Nanobody variants against an archaeal KEOPS subunit

The target is a subunit of the KEOPS complex from Candidatus Bathyarchaeota. The site is a mostly helical surface beside a loop, mixing acidic residues with leucines, serines and threonines.

Target sequence: MKVEGKIEVKFRDGRVAEAVVRAVSPDNKPAPEGVTVETWRSRRKLLGLIKCSRGVETFLSTLDDLLSSVQTAERALEMLKGEARKG

Starting nanobody: EVQVVESGGGLVQPGGSLRLSCAASGFTSTNRMGLLGWYRQAPGNQHERVAIIGRIGQTDYPDSVKGRFTISRDNAKNTGYLQMNSLKSEDTAVYYCATRAAFSASYGIDYWGQGTQVTVSS

Predicted structure:
Amino acid sequence: MKVEGKIEVKFRDGRVAEAVVRAVSPDNKPAPEGVTVETWRSRRKLLGLIKCSRGVETFLSTLDDLLSSVQTAERALEMLKGEARKG
Amino acid sequence: EVQVVESGGGLVQPGGSLRLSCAASGFTSTNRMGLLGWYRQAPGNQHERVAIIGRIGQTDYPDSVKGRFTISRDNAKNTGYLQMNSLKSEDTAVYYCATRAAFSASYGIDYWGQGTQVTVSS
């Protein structure tokens, strides 16, 4: 079964979007056979394309992992902003 | 080592409700519980997926249970739940909890419980 998914995540500014895309893009490779993940920035958005021929469980797990990475990257960027203000 | 254990099965009348629990152990900070699912198998049938939930809360249900079953999870406890309402005789099956580690390169589900029997009968 083949499944494609497109995602969009909008941020408050393009610098955050770029930083998040750069933080998550290395995790897109290597991917399991039958799965591809591409991420990129367009203006203030992270865009993603997931293609999966391994069934719905694999697709949803891949999507879940990507979105979790975006959350982690956002939290890490907020921590760095807080520490820079202290120093 | 990851282990998965189901509980909460039993005998219930048609129209009744049951809440199943799934306890996972052996996950770490670097090997966190990812996708979690409930599957069922009646005698003579293959496994049927009845609910899945991602670590951040996305869910999917087949039409056969949509509106009657609700999956949920508590990530802090590595625990999942299946609330089953409006049970019918065709819901009689062994119910399995299954999960995989987040960020795994594996295909599908890696860890399965032994199952808990649900019987819907007058």
């Amino acid at each position: 079964m083949k499944v494609e998914g497109k995602i969009e995540v909008k941020f408050r500014d393009g610098r955050v979007a770029e930083a998040v895309v750069r933080a998550v893009s290395p995790d897109n490779k290597p991917a399991p056979e039958g799965v591809t993940v591409e991420t990129w920035r367009s203006r203030r958005k992270l865009l993603g394309l997931i293609k999966c021929s391994r069934g719905v469980e694999t697709f949803l797990s891949t999507l879940d992992d990507l979105l979790s990475s975006v959350q982690t990257a956002e939290r890490a960027l907020e921590m760095l902003k807080g520490e820079a203000r202290k120093g | 080592e990851v282990q998965v254990v189901e509980s909460g099965g039993g005998l219930v009348q048609p129209g009744g409700s049951l809440r199943l629990s799934c306890a996972a152990s052996g996950f770490t900070s670097t090997n966190r519980m990812g996708l979690l699912g409930w599957y069922r198998q009646a005698p003579g049938n293959q496994h049927e997926r009845v609910a899945i939930i991602g670590r951040i809360g996305q869910t999917d249900y087949p039409d056969s249970v949509k509106g009657r079953f609700t999956i949920s999870r508590d990530n802090a406890k590595n625990t999942g739940y299946l609330q089953m309402n409006s049970l019918k005789s065709e819901d009689t099956a062994v119910y399995y909890c299954a999960t995989r580690a987040a960020f795994s390169a594996s295909y599908g589900i890696d860890y399965w419980g032994q199952g808990t029997q649900v019987t819907v009968s007058s």

All structures and binding outcomes here are computed, not measured. Numbering is sequential along each chain and follows no antibody scheme. Each step mutates the nanobody baseline, meaning the best design so far, which is initially the starting sequence.

What happens with leucine in place of Ile56 in CDR2 and arginine in place of Phe103 in CDR3?

Prediction: The variant ranks lower. In the baseline, Ile56 rests against target Leu67 and Phe103 against target Asp65 and Ser68. The variant has no reliable modelled position, and neither mutation can be blamed alone.

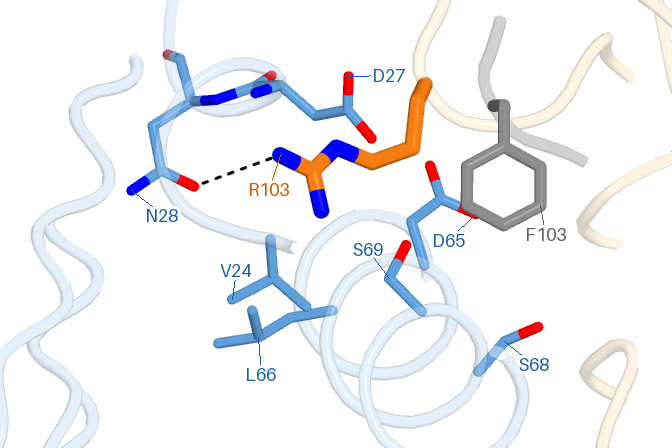
Arginine (orange) in place of Phe103 (gray), with target residues including Asp65 and Ser68 in blue. The close-ups each come from a single predicted structure, whose polar contacts are dashed; some don't hold up in repeat predictions, and the text doesn't count them.

What about tyrosine in place of Phe103, on its own?

Prediction: This is a poorer predicted binder. Besides its packing, Phe103 has a backbone hydrogen bond with target Asp65. Tyrosine adds only a hydroxyl, which may lack room or a polar partner, though its placement is uncertain.

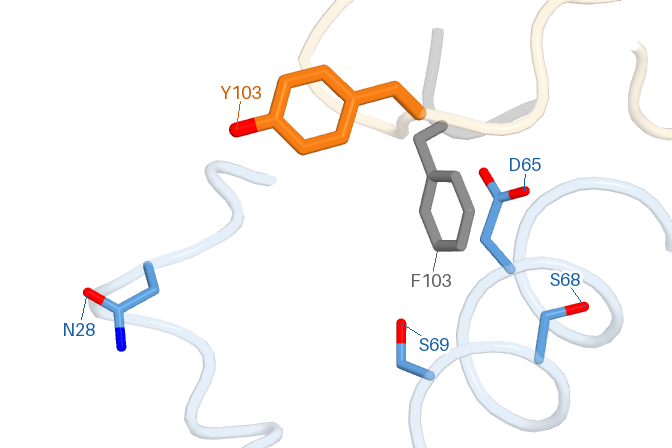
Tyrosine in place of Phe103, with target Asn28, Asp65, Ser68 and Ser69.

How does arginine in place of Gly54 in CDR2 fare with lysine in place of Ser104 in CDR3?

Prediction: The pair is computed to be unfavorable. Gly54 grazes target Asp64, and Ser104 grazes target Asp65. Positive charges could complement these acids, but the long side chains may not fit. No dependable structure settles the point.

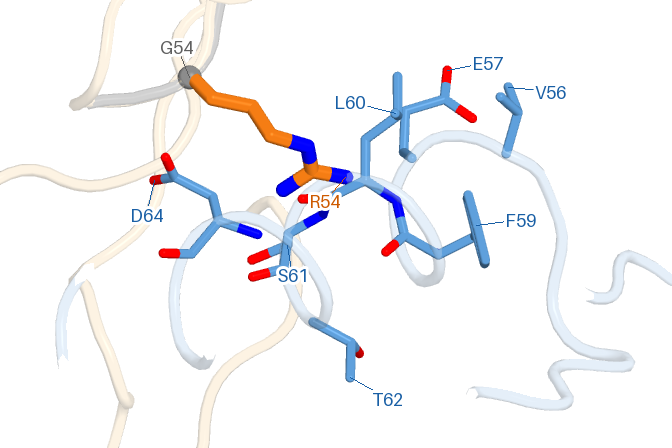
Arginine in place of Gly54, overlaid on the baseline pose, with target Leu60 and Asp64.

What follows from tyrosine in place of both Leu35 in CDR1 and Phe103?

Prediction: A weaker binder is expected. Leu35 lies against target Glu57 and Ser61, where a ring might crowd the helix. However, the new contacts are unclear, and the mutation at 103 already ranks lower alone.

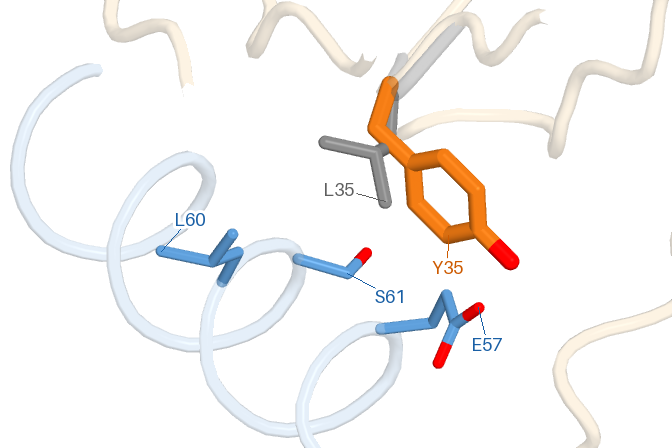
Tyrosine in place of Leu35, overlaid on the baseline pose, with target Glu57, Leu60 and Ser61.

What does aspartate in place of Ile56 do?

Prediction: It ranks lower. Ile56 contacts target Leu67 and has a backbone hydrogen bond with target Asp64. Aspartate cannot be placed with confidence, but it plausibly gives up hydrophobic packing while bringing like charges together.

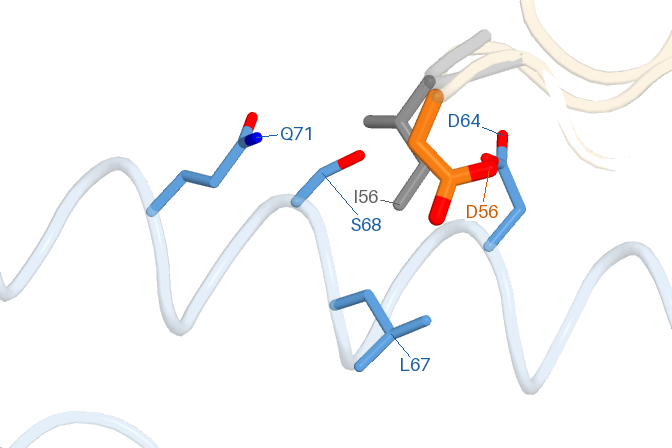
Aspartate in place of Ile56, overlaid on the baseline pose, with target Asp64 and Leu67.

And aspartate in place of Ile56 together with tryptophan in place of Tyr107 in CDR3?

Prediction: The combination is computed to be unfavorable. Tyr107 sits against target Pro32 and Glu33 and hydrogen bonds to the latter's backbone. With an uncertain structure and the aspartate also present, tryptophan's own effect is unknown.

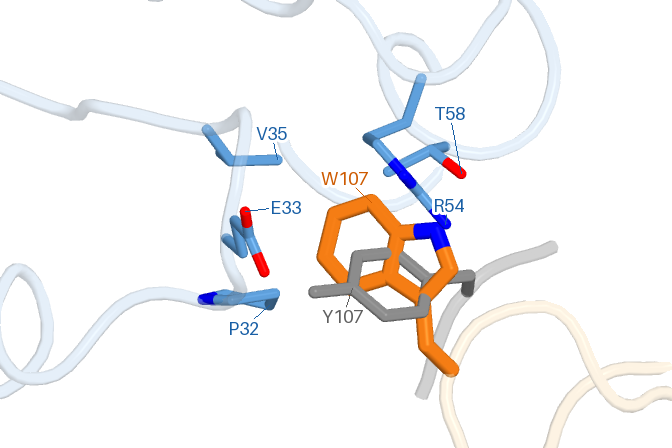
Tryptophan in place of Tyr107, overlaid on the baseline pose, with target Pro32 and Glu33.

How does arginine in place of Ser104 compare?

Prediction: It makes a poorer predicted binder. Serine only brushes target Asp65, and no trustworthy arrangement emerges for arginine. A nearby acid is apparently not enough to make a long, positive side chain suitable.

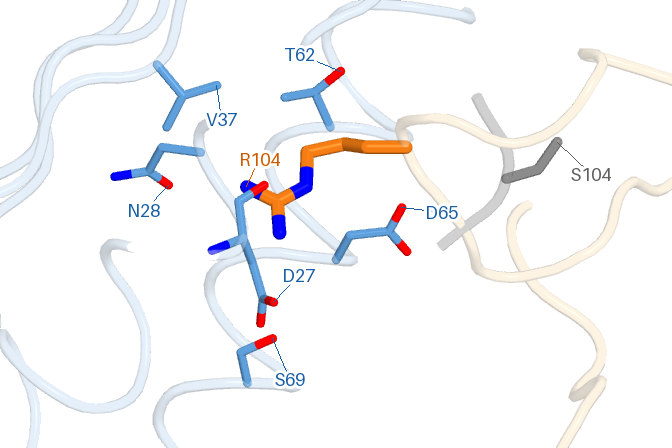
Arginine in place of Ser104, overlaid on the baseline pose, with target Asp27 and Asp65.

What is the effect of phenylalanine in place of Ala105 in CDR3?

Prediction: The design ranks lower. Alanine lightly touches target Pro32. Aromatic rings often stack on proline, but this one may be too large for the space, and its contacts remain unresolved.

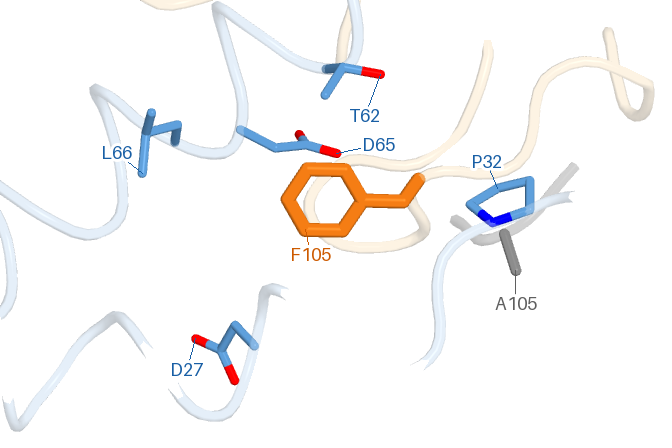
Phenylalanine in place of Ala105, overlaid on the baseline pose, with target Pro32 and Thr62.

What comes of glutamine in place of Leu35?

Prediction: This is expected to be a weaker binder. A polar amide may be a poor substitute for leucine's packing against target Glu57 and Ser61, although the modelled complex is too uncertain to confirm that.

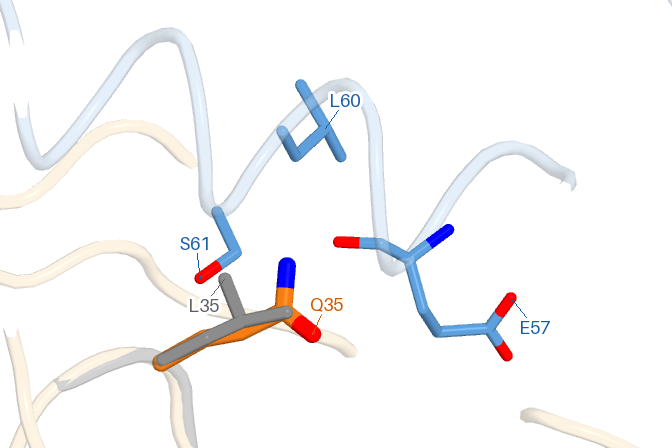
Glutamine in place of Leu35, overlaid on the baseline pose, with target Glu57 and Ser61.

What about histidine in place of Ser104 plus glutamate in place of Tyr107?

Prediction: Together they rank lower. Histidine adds bulk near target Asp65, while glutamate removes the ring lying on target Pro32 and could repel target Glu33. Without a reliable structure, either or both may be responsible.

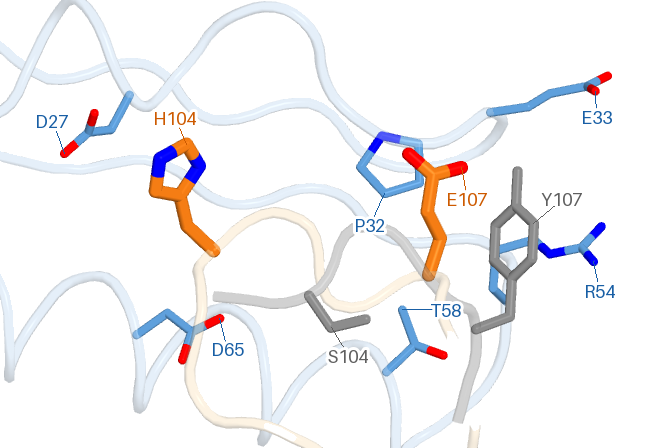
Histidine in place of Ser104 and glutamate in place of Tyr107, overlaid on the baseline pose, with target Pro32, Glu33 and Asp65.

How does aspartate in place of Gln58 in CDR2 fare?

Prediction: The mutation is computed to be unfavorable. Glutamine skims target Leu63, Asp64 and Leu67. Aspartate's position is uncertain, but a negative charge seems ill suited to leucines and another acid.

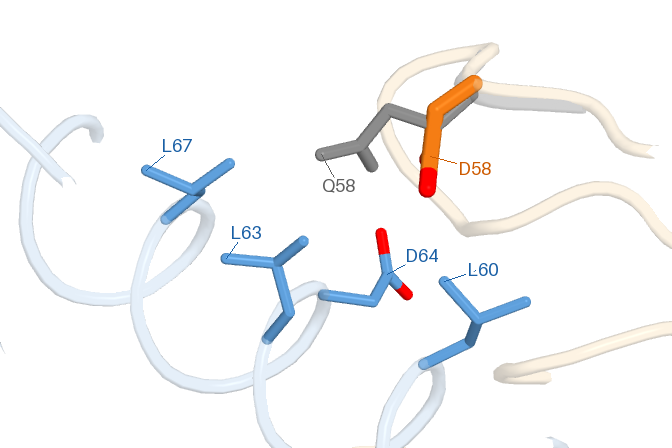
Aspartate in place of Gln58, overlaid on the baseline pose, with target Leu63, Asp64 and Leu67.

What happens with arginine in place of Gly34 in CDR1 and isoleucine in place of Phe103?

Prediction: The result is a poorer predicted binder. Gly34 hardly reaches target Asp64, while Phe103 lies against target Asp65 and Ser68. Added bulk or the missing ring could matter, and no clear structure separates them.

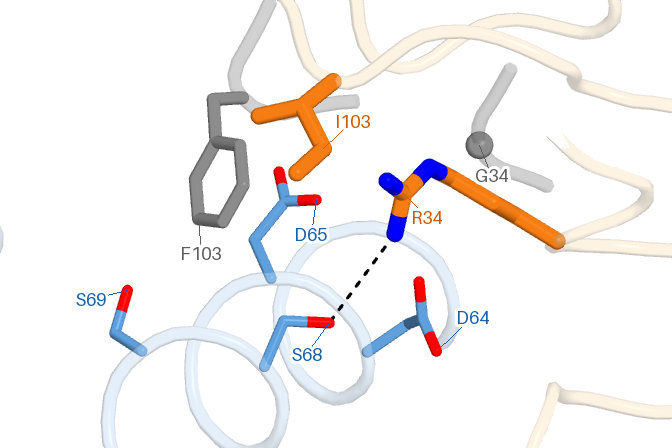
Arginine in place of Gly34 and isoleucine in place of Phe103, with target Asp64, Asp65 and Ser68.

What does tyrosine in place of Ile56 do?

Prediction: It ranks lower, so the starting design remains the baseline. The ring's contacts are undetermined. Since aspartate also ranks lower, the spot beside target Leu67 may prefer a compact hydrophobic side chain.

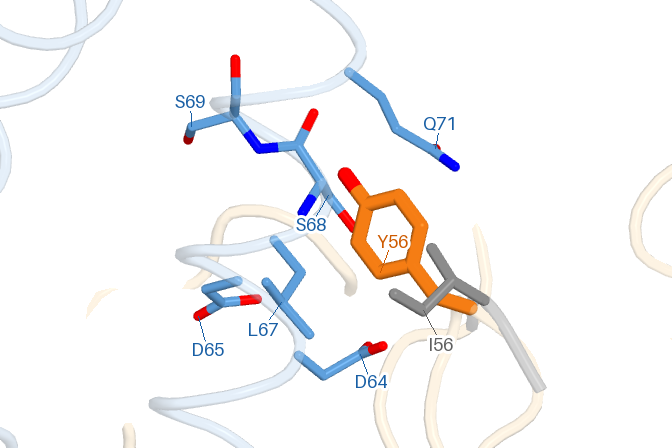
Tyrosine in place of Ile56, overlaid on the baseline pose, with target Asp64, Leu67 and Gln71.

How does serine in place of Gly54 compare?

Prediction: It ranks far higher and becomes the baseline. Glycine grazes target Asp64, and serine grazes target Leu60 as well. Elsewhere, binder Tyr107 gains packing against target Thr62, and binder Ile56 loses its backbone hydrogen bond with Asp64. These modest shifts do not explain so large a gain. Serine is less flexible than glycine and may steady CDR2.

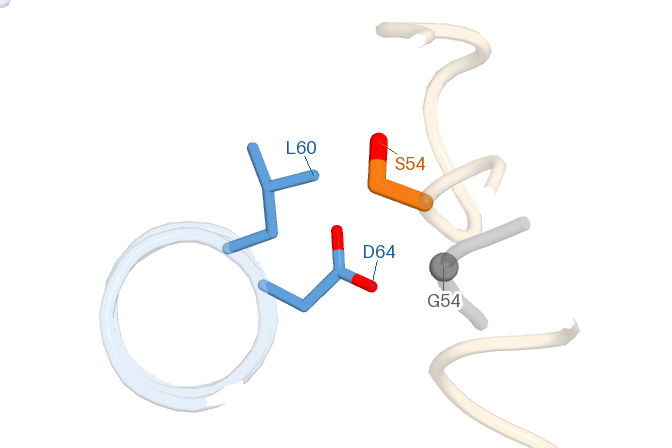
Serine in place of Gly54, with target Leu60 and Asp64.

What follows from isoleucine in place of Gln58?

Prediction: This is a better predicted binder, and Ile58 joins Ser54 in the baseline. Where glutamine only skims target Leu60 and Leu63, isoleucine packs against Leu60. Binder Ser54 also settles against that leucine as binder Ile52 leaves it. Binder Ile56 gains packing with target Leu63, and binder Tyr107 a backbone hydrogen bond with target Thr58. The contrast with aspartate suggests that this patch favors hydrophobic cover.

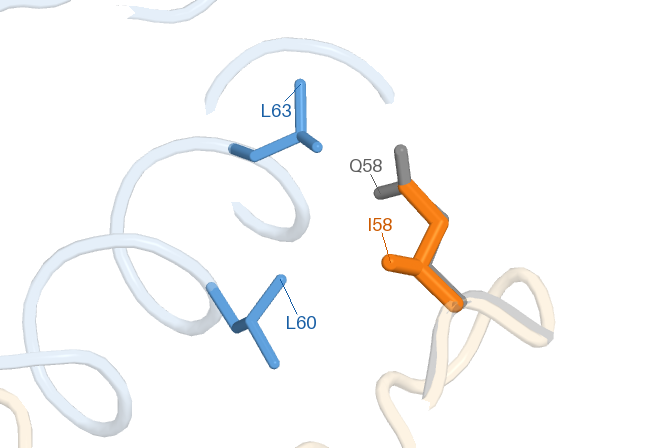
Isoleucine in place of Gln58, with target Leu60 and Leu63.

What is the effect of phenylalanine in place of Tyr107?

Prediction: The rank is about the same, and the baseline keeps tyrosine. Tyrosine lies against target Pro32 and Thr58, whereas phenylalanine meets target Pro32, Ser61 and Thr62. Both have backbone hydrogen bonds with Thr58 and Ser61, so the hydroxyl appears dispensable.

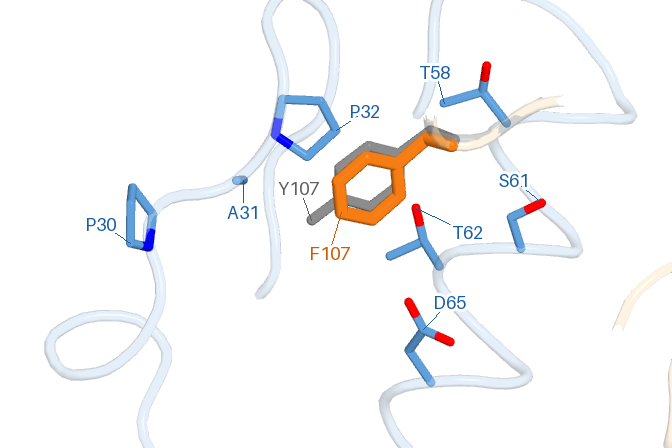
Phenylalanine in place of Tyr107, with target Pro32, Thr58, Ser61 and Thr62.

And asparagine in place of Tyr107?

Prediction: A weaker binder is expected, so tyrosine stays. Asparagine loses the ring's packing and the backbone hydrogen bonds, merely brushing target Arg54 and Thr58. Binder Ile52 regains target Leu60, but binder Arg49 and Ile56 lose their packing with target Glu57 and Leu67, respectively. The salt bridge from binder Arg100 to target Asp65 also goes. The ring may therefore help seat the whole nanobody.

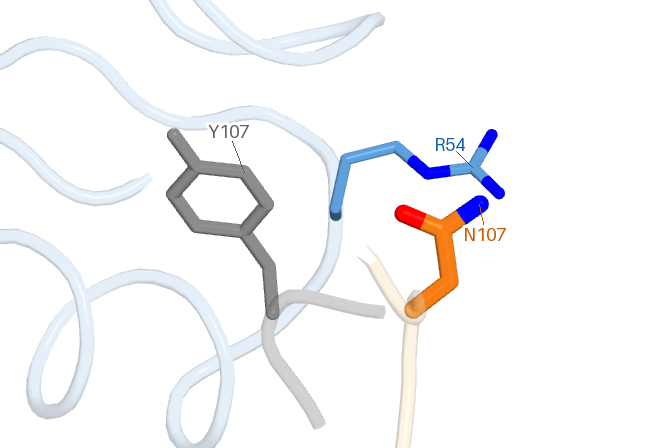
Asparagine in place of Tyr107, with the baseline overlaid on the new pose and target Arg54 drawn.

How does asparagine in place of Arg55 in CDR2 fare with leucine in place of Ala102 in CDR3?

Prediction: The pair is computed to be favorable, and both enter the baseline. Asn55 keeps arginine's backbone hydrogen bond with target Asp64 and adds packing there. Ala102 scarcely reaches target Asp65, whereas Leu102 rests against Asp64. Binder Arg100 gains a hydrogen bond to target Ser61, while binder Ile56 loses its packing with target Leu63. A closer fit around Asp64 may explain the gain, but neither mutation can be credited alone.

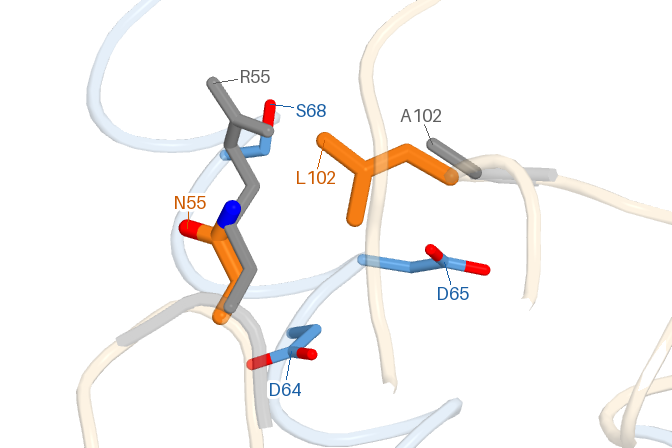
Asparagine in place of Arg55 and leucine in place of Ala102, with target Asp64, Asp65 and Ser68.

What comes of asparagine in place of Arg32 in CDR1?

Prediction: The rank is essentially unchanged, and arginine stays. Arg32 hydrogen bonds to target Ser68, while the shorter asparagine makes no lasting contact. That bond seems to add little, perhaps because water can replace it.

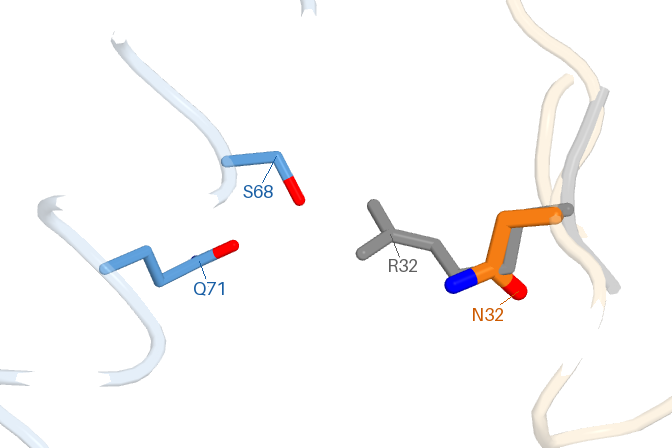
Asparagine in place of Arg32, with target Ser68 and Gln71.

The best design overall carries Ser54, Asn55, Ile58 and Leu102. It ranks far higher than the start, and its interface is predicted with confidence.

Final nanobody: EVQVVESGGGLVQPGGSLRLSCAASGFTSTNRMGLLGWYRQAPGNQHERVAIISNIGITDYPDSVKGRFTISRDNAKNTGYLQMNSLKSEDTAVYYCATRALFSASYGIDYWGQGTQVTVSS

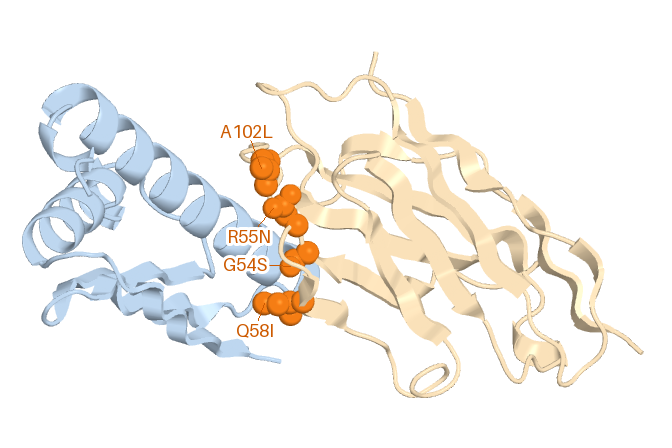
The whole final complex, with the target pale blue, the binder pale orange and side chains that differ from the start as orange spheres.

What does this target want from a binder?

The predictions favor hydrophobic cover for the target's leucines, with binder Leu35 and Ile58 against Leu60 and binder Ile56 against Leu67. They favor serine over glycine at binder position 54. In CDR3 they favor phenylalanine at 103, against target Asp65 and Ser68, and either tyrosine or phenylalanine at 107, against target Pro32.

The target's acids are met at specific places. Framework Tyr39 hydrogen bonds to Glu57, framework Arg49 forms a salt bridge with it, and binder Arg100 pairs with Asp65 while hydrogen bonding to target Ser61. These binder residues are never varied, so their importance is inferred from contacts. Around target Asp64, binder Asn55 and Leu102 are favored as a pair.

On the binder, the predictions argue against aspartate at 56 or 58, glutamine at 35, asparagine at 107, tyrosine at 56 or 103, and phenylalanine at 105. They also give no support to adding positive charge simply because the site is acidic, since every variant with a new arginine or lysine ranks lower, though most carry a second mutation.